Biochemist: What is the starting design, and how does it sit on its target?

Target, an Asp23/Gls24 family envelope stress response protein from Thermotogales: MGNITISDNVISEIAYRSICSVYGVEPDDKEFKKLRKNISVERTPEDNVIINVKLEAPYGENILEFSKNIMKTITENVSQMTEKVVEAVNVVVIGVSEREFNKNS

Starting nanobody: ELQLVESGGGLVQAGGSLTVSCAASGFTISYFVMGWSRQAPGKERELVAAILLFGNTIYADTVKGRFTISRDNAKNTLYLQMNSLKPEDTAMYYCAKIRGFDTLDDAYWGQGTQVTVSG

Co-folded model of the target and the binder:
Amino acid sequence: MGNITISDNVISEIAYRSICSVYGVEPDDKEFKKLRKNISVERTPEDNVIINVKLEAPYGENILEFSKNIMKTITENVSQMTEKVVEAVNVVVIGVSEREFNKNS
Amino acid sequence: ELQLVESGGGLVQAGGSLTVSCAASGFTISYFVMGWSRQAPGKERELVAAILLFGNTIYADTVKGRFTISRDNAKNTLYLQMNSLKPEDTAMYYCAKIRGFDTLDDAYWGQGTQVTVSG
């Protein structure tokens, strides 16, 4: 039996999809998919996962609570899909987006 | 636009079973965390079950082992199979599109379907 290796690109895509779900945006959104370039994955010597994300907070939201939701959602999805330990999800908020997300109408 | 329509509620005897369903339109349910919440008279709304982006499920302790959340991506429909029902399960049940992981904050939900458990 051979080996199974889960690439950083797979982990990054799981993270991207997790972020989309928190913003309420489908993954093929033309403007939002640029976020993929702001996601990076690192491995610890124990093969644990560290995920780094640069993002713009949605206008009118509590930045800390939003960022915590992003971190929890990424951690849960990556852990469940890969069975790897997510050592950290580091979020850098680089601005506030003027785009309206998650309308209830 | 965005719609969630719950159905399948009704009156059932304690110990019985019931399945409620939720037809979604205006978005693809597999791209979001979907869940069921309930609100009994005089109580706060609580998350009962959620299904994550990749199919993993989460349940409230009060329903674990009795309820099963599932989805049919081809029909864009969410289900909650409820077994071994108790009078305490009596509530209005709501389908929800959840932002993030396991909270109802800023969730989008439908009008609900009533489940009444007698006995």
């Amino acid at each position: 039996m051979g080996n199974i290796t889960i690439s950083d690109n797979v982990i990054s895509e799981i993270a991207y999809r997790s972020i989309c779900s928190v913003y309420g945006v489908e993954p093929d959104d033309k403007e939002f998919k640029k976020l993929r370039k702001n996601i990076s994955v690192e491995r610890t010597p124990e093969d644990n996962v560290i995920i780094n994300v640069k993002l713009e907070a949605p206008y009118g939201e509590n930045i800390l609570e939003f960022s915590k939701n992003i971190m929890k959602t990424i951690t849960e999805n990556v852990s469940q899909m890969t069975e790897k330990v997510v050592e950290a999800v580091n979020v850098v908020v680089i601005g506030v987006s003027e785009r309206e997300f998650n309308k209830n109408s | 636009e965005l719609q969630l329509v719950e159905s399948g509620g009704g009156l059932v005897q304690a110990g019985g079973s019931l399945t409620v369903s939720c037809a979604a339109s205006g978005f693809t349910i597999s791209y979001f965390v979907m869940g069921w919440s309930r609100q009994a008279p005089g109580k706060e709304r609580e998350l009962v079950a959620a299904i994550l982006l990749f199919g993993n499920t989460i349940y409230a302790d009060t329903v674990k082992g009795r309820f099963t959340i599932s989805r049919d991506n081809a029909k864009n429909t969410l289900y909650l199979q409820m077994n071994s029902l108790k009078p305490e399960d009596t509530a209005m049940y709501y389908c929800a599109k959840i932002r993030g992981f396991d909270t109802l904050d800023d969730a989008y939900w439908g009008q609900g379907t009533q489940v009444t458990v007698s006995g």

Structural biologist: Nothing here is measured: the structures are predicted, and each effect reflects how a model scores the interface. Numbering is sequential along each chain.

The nanobody's CDR1 lies against the target loop from Gly24 to Pro27. CDR2 rests on helices, with its Phe54 against target Ile14, Asn77 and Met81. In CDR3, Arg99 and Asp102 form salt bridges with target Glu61 and Lys72, respectively. Each candidate is made from, and compared with, the incumbent, the best design so far.

Biochemist: What do Tyr31Lys, Gly100Val and Asp102Trp do together?

Structural biologist: This candidate scores below the start and cannot be placed reliably. It removes the CDR1 ring lying on target Glu26 and Pro27 and the acid paired with target Lys72, while enlarging a CDR3 glycine. Any of these could be responsible.

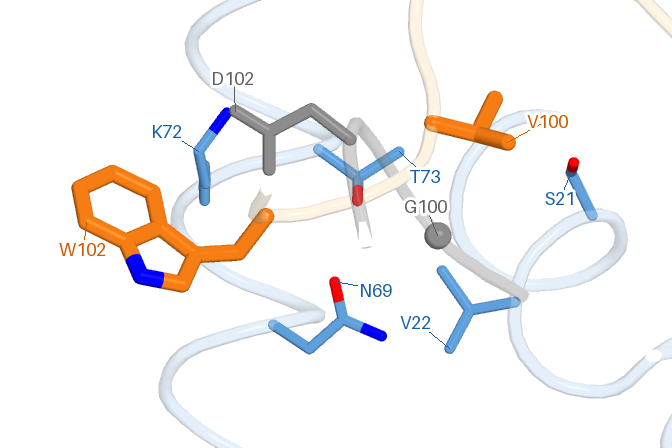
Asp102Trp and Gly100Val near target Ser21, Val22 and Lys72, with old side chains gray, new ones orange and target residues blue. The close-ups each come from a single predicted structure, whose polar contacts are dashed; the text follows the consensus of the predictions, so the two can differ.

Biochemist: And Tyr31His alone?

Structural biologist: The modelled interface improves, making this the incumbent. Tyrosine only leaned on target Glu26 and Pro27, whereas histidine keeps the proline contact and hydrogen-bonds to the glutamate. A compact ring with a well-placed donor seems to suit this spot.

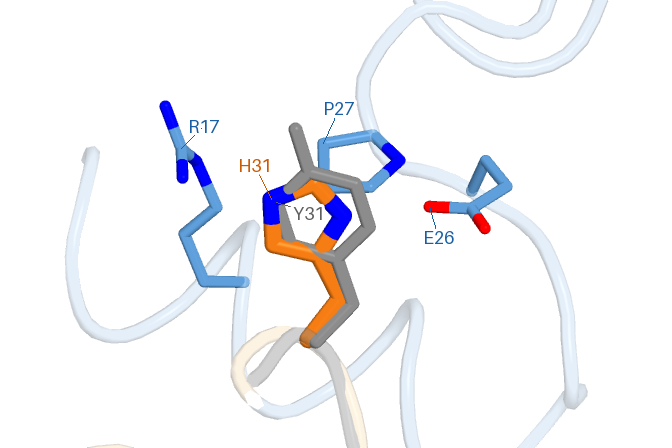
Tyr31His beside target Arg17, Glu26 and Pro27.

Biochemist: How about Arg99Thr, Gly100Ser and Tyr108Thr in CDR3?

Structural biologist: They are predicted to diminish binding greatly. Arginine reached target Glu61 and the Val22 backbone, while tyrosine lay against target Asn104. Threonine is probably too short for either job, but the new arrangement is uncertain and the swaps cannot be separated.

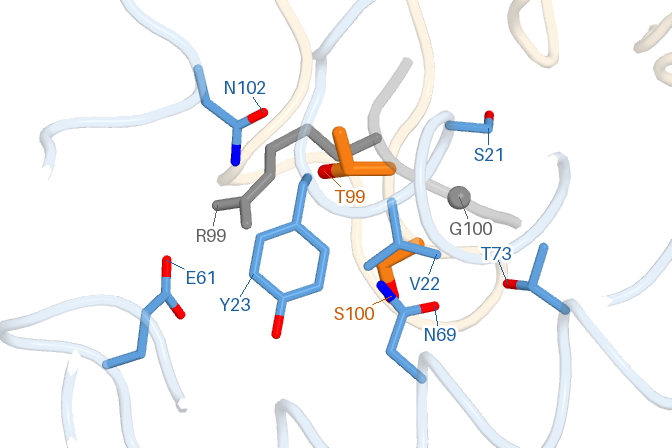
Arg99Thr and Gly100Ser with target Val22, Glu61 and Asn69.

Biochemist: What of His31Tyr, Arg99His and Asp102Thr?

Structural biologist: That candidate scores far below the incumbent, with no dependable placement. It replaces the partners of target Glu26, Glu61 and Lys72 at once, so the cost may be spread over a hydrogen bond and the salt bridges.

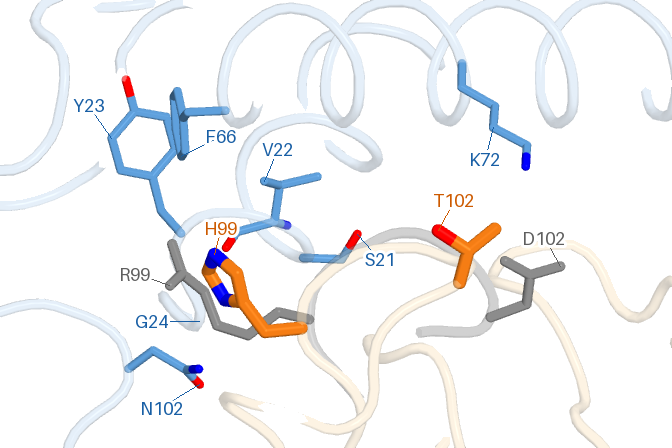
Arg99His and Asp102Thr overlaid on the earlier pose, near target Val22, Phe66 and Lys72.

Biochemist: What does Phe32Asp do?

Structural biologist: It is predicted to destabilize the complex severely. This CDR1 ring covered target Ser21, Gly24, Val25 and Glu26. Aspartate's position is unresolved, but it presumably loses that broad contact and brings negative charge toward the glutamate.

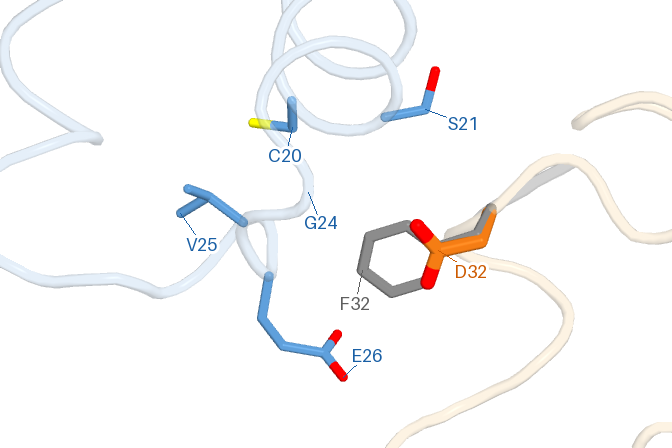
Phe32Asp laid onto the earlier pose, beside target Ser21, Gly24, Val25 and Glu26.

Biochemist: And His31Phe?

Structural biologist: The modelled interface deteriorates, and the pose becomes doubtful. Phenylalanine is aromatic, but its side chain cannot donate a hydrogen bond to target Glu26, which suggests that histidine offers more than a flat surface.

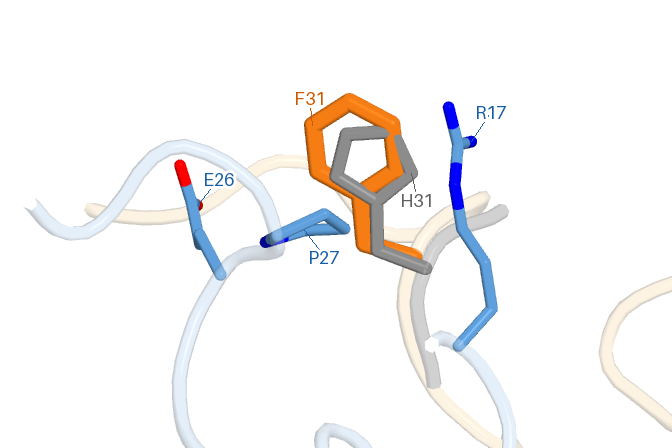
His31Phe with target Arg17, Glu26 and Pro27.

Biochemist: What about His31Asp?

Structural biologist: That swap is predicted to be very harmful. No trustworthy pose emerges, but exchanging the donor beside target Glu26 for an acid probably turns attraction into repulsion. It also removes the ring from target Pro27.

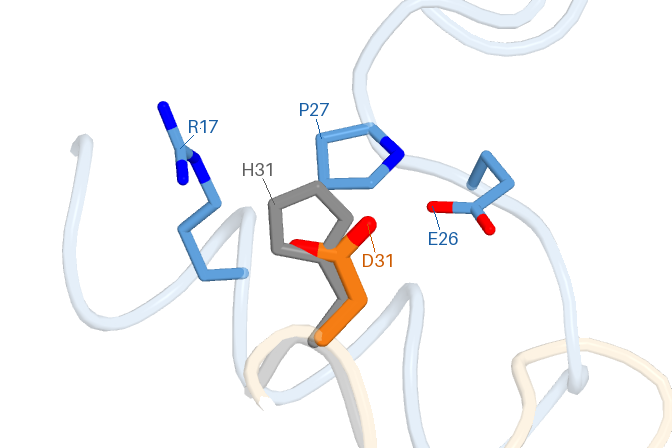
His31Asp superimposed on the earlier pose, near target Glu26 and Pro27.

Biochemist: How does Phe27Arg, also in CDR1, fare?

Structural biologist: It scores far below the incumbent and has no settled placement. Phenylalanine only grazed target Glu26, so direct contacts do not explain this. The ring may instead support the shape of its own loop.

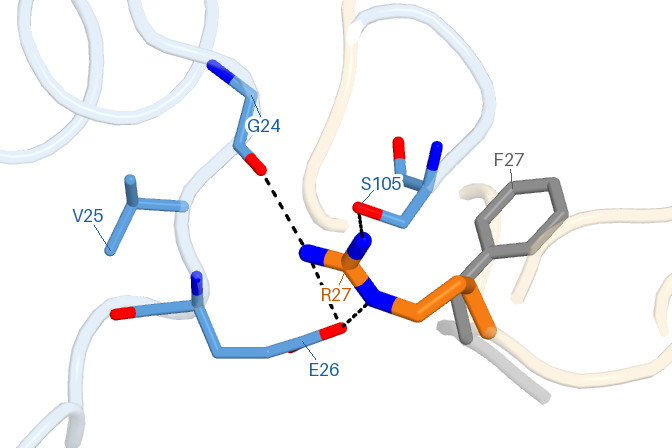
Phe27Arg near target Gly24, Val25 and Glu26.

Biochemist: What happens with Leu52Ser in CDR2?

Structural biologist: It is predicted to boost binding, and joins His31 in the incumbent. Leucine brushed target Asn77 and Gln80, while serine makes no lasting contact, and binder Phe101 stops touching target Lys72. The contacts leave this gain unexplained.

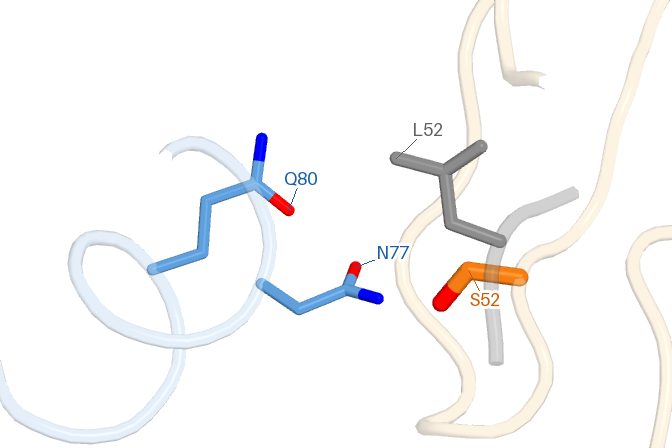
Leu52Ser beside target Asn77 and Gln80.

Biochemist: And Phe27Asn, Gly100Tyr and Asp106His together?

Structural biologist: The modelled interface deteriorates sharply, leaving no clear pose. Glycine sat just within reach of target Asn69 and Thr73, where tyrosine might not fit. The binder also loses its Phe27 ring and an acid near target Glu61, so no single cause is established.

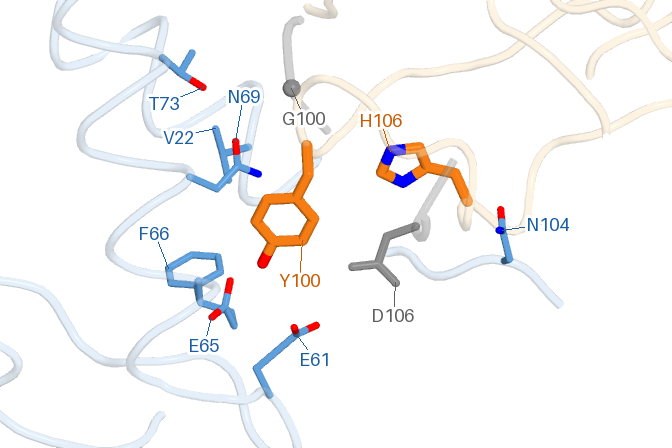
Gly100Tyr and Asp106His overlaid on the earlier pose, with target Glu61, Asn69 and Thr73.

Biochemist: What does Phe101Tyr do in CDR3?

Structural biologist: It scores far below the incumbent. Both rings rest against target Glu76, and tyrosine adds only a hydroxyl, so the contacts offer no reason for such a large drop.

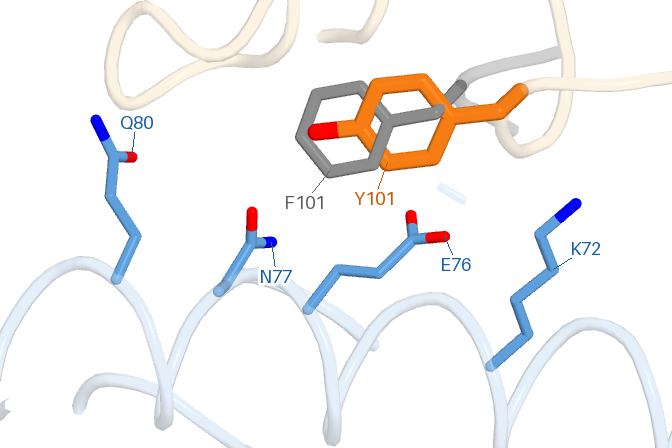
Phe101Tyr beside target Lys72, Glu76 and Gln80.

Biochemist: How about Phe32His?

Structural biologist: It is predicted to diminish binding substantially, and the geometry is uncertain. A smaller, more polar ring may cover the target patch around Gly24 and Val25 less well than phenylalanine does.

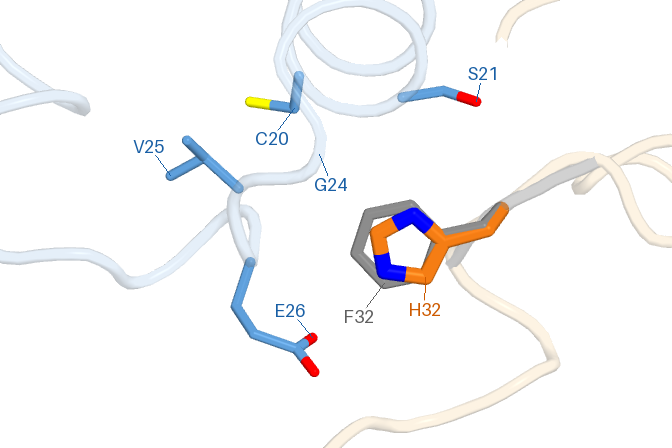
Phe32His laid onto the earlier pose, near target Ser21, Gly24 and Val25.

Biochemist: And Phe32Tyr?

Structural biologist: This too is predicted to be very harmful, with no reliable placement. The ring survives, so perhaps the same patch has no room or partner for a hydroxyl. Taken with aspartate and histidine, that suggests a snug site favoring a nonpolar ring.

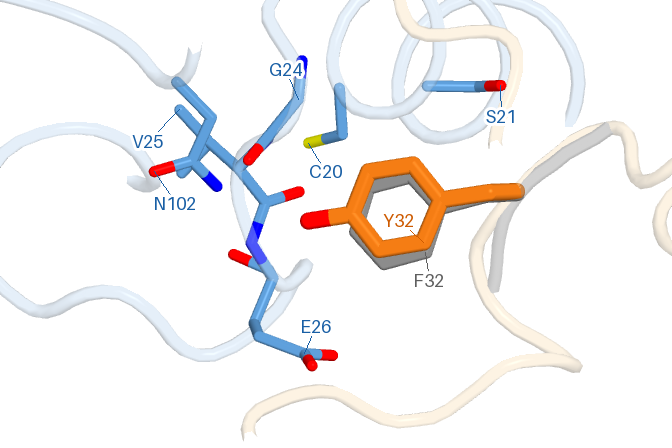
Phe32Tyr superimposed on the earlier pose, with target Ser21, Gly24 and Glu26.

Biochemist: What comes of Phe32Ser, Ile98Asn and Arg99Leu?

Structural biologist: Together they are predicted to destabilize the complex greatly. The ring over the target loop goes, as does the charge paired with target Glu61; the CDR3 isoleucine only skimmed target Ser21. Those first two losses look likelier causes, though the new contacts are unknown and neither is isolated here.

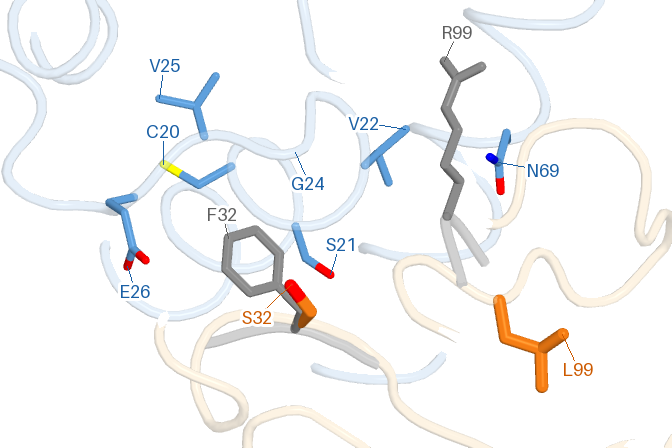
Arg99Leu and Phe32Ser overlaid on the earlier pose, near target Val22, Gly24 and Glu26.

Biochemist: What about Ala107Tyr?

Structural biologist: The modelled interface deteriorates badly. This CDR3 alanine hydrogen-bonded to target Asn104 through its backbone. Tyrosine has the same backbone groups, so its bulk may be disturbing the loop, although the pose is too uncertain to tell.

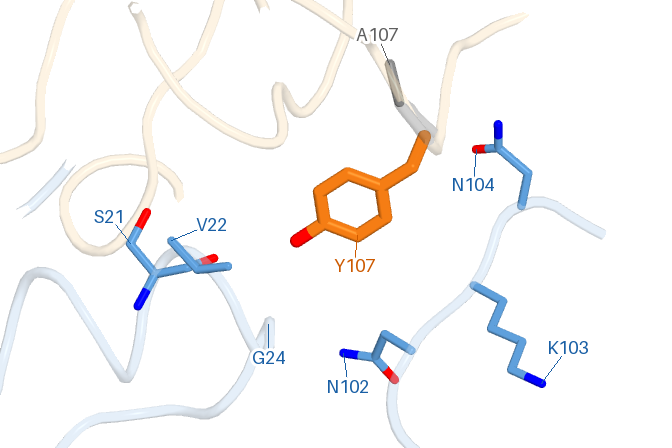
Ala107Tyr laid onto the earlier pose, beside target Asn102, Lys103 and Asn104.

Biochemist: And Phe54His?

Structural biologist: It scores far below the incumbent, without a convincing pose. Phenylalanine lay against target Ile14, Asn77 and Met81, a largely greasy helical surface. Histidine is costlier to strip of water and probably matches that surface poorly.

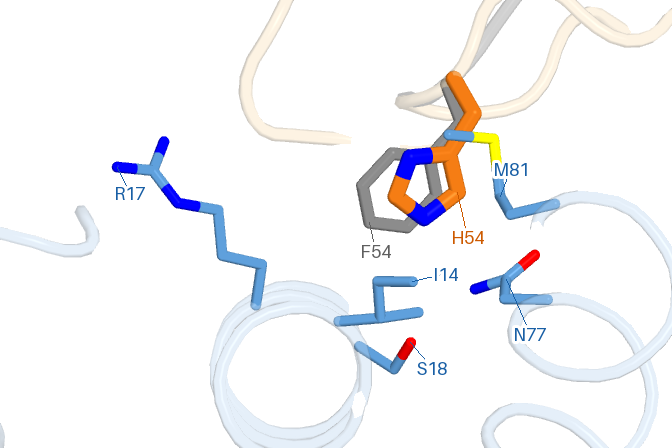
Phe54His superimposed on the earlier pose, with target Ile14, Asn77 and Met81.

Biochemist: How do Ser52Leu, Phe101Tyr and Asp106Asn fare together?

Structural biologist: The combination is predicted to be helpful and becomes the incumbent. Asparagine removes a negative charge near target Glu61 and rests against target Lys103. Tyrosine touches target Lys72 as well as Glu76, while the restored leucine has no persistent partner. Binder Lys97, Arg99 and Trp109 also gain contacts with target Gly24, Tyr23 and Asn104, respectively.

Relief of charge repulsion is a plausible reason, but Asp106Asn never appears alone. Phe101Tyr scored poorly by itself, so its effect may depend on the accompanying swaps.

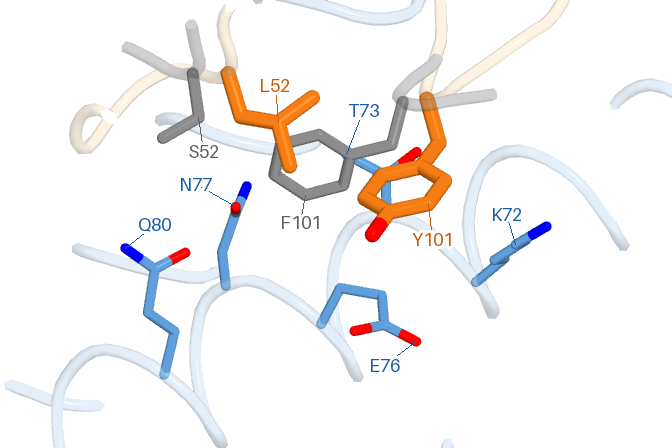
Phe101Tyr and Ser52Leu with target Lys72, Glu76, Asn77 and Gln80.

Biochemist: What about Phe32Tyr, Arg99Asn and Gly100Glu?

Structural biologist: They are predicted to diminish binding steeply, and the placement is unclear. Phe32Tyr was already unfavorable alone. In addition, asparagine cannot keep the salt bridge to target Glu61, and glutamate may crowd target Val22 and Asn69, which glycine scarcely reached.

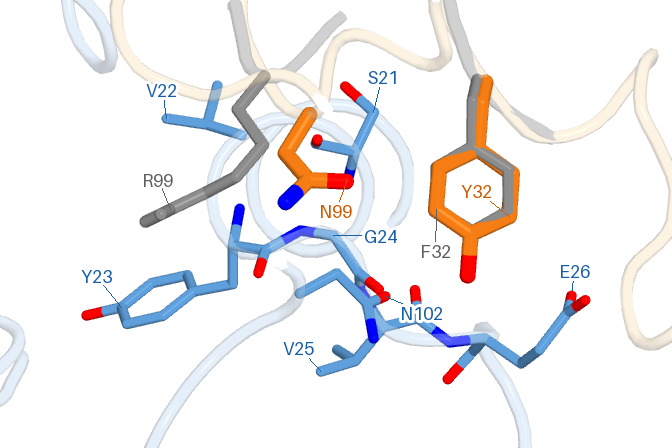
Arg99Asn and Phe32Tyr overlaid on the earlier pose, near target Val22, Tyr23 and Gly24.

Biochemist: And Ile58Lys in CDR2?

Structural biologist: It scores below the incumbent. Isoleucine had no regular partner, and lysine gains a salt bridge to target Glu76. However, binder Asn106 loses target Lys103, and binder Trp109 loses target Asn104. The new pairing apparently does not repay those losses.

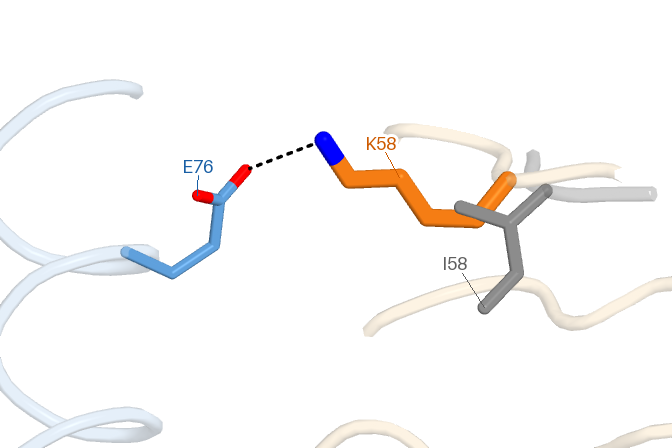
Ile58Lys beside target Glu76.

Biochemist: Which design is best overall?

Structural biologist: The one carrying Tyr31His, Phe101Tyr and Asp106Asn, with leucine back at position 52. It scores far above the start, and its interface is predicted with confidence.

Its sequence: ELQLVESGGGLVQAGGSLTVSCAASGFTISHFVMGWSRQAPGKERELVAAILLFGNTIYADTVKGRFTISRDNAKNTLYLQMNSLKPEDTAMYYCAKIRGYDTLDNAYWGQGTQVTVSG

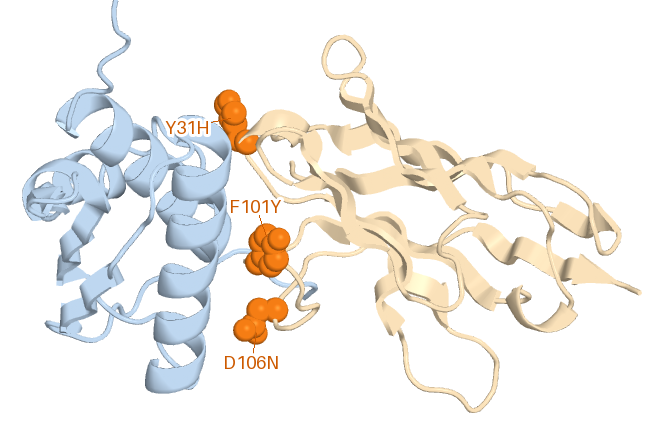
The whole final complex, target pale blue and binder pale orange, with side chains that differ from the start as orange spheres.

Biochemist: So what does this target want from a binder?

Structural biologist: The predictions favor nonpolar rings at binder positions 32 and 54, with one phenylalanine on the target loop around Gly24 and the other against target Ile14 and Met81. At 31 they favor histidine, a ring that can hydrogen-bond to target Glu26.

In CDR3 they favor Arg99 and Asp102 opposite target Glu61 and Lys72, glycine at 100, and neutral Asn106 together with Tyr101, although that evidence comes from combined swaps. Binder Phe27 and Ala107 are also best kept.

They argue against acids facing target Glu26, polar replacements for Phe27, Phe32 or Phe54, bulk at 107, and a new salt bridge that comes at the expense of contacts elsewhere.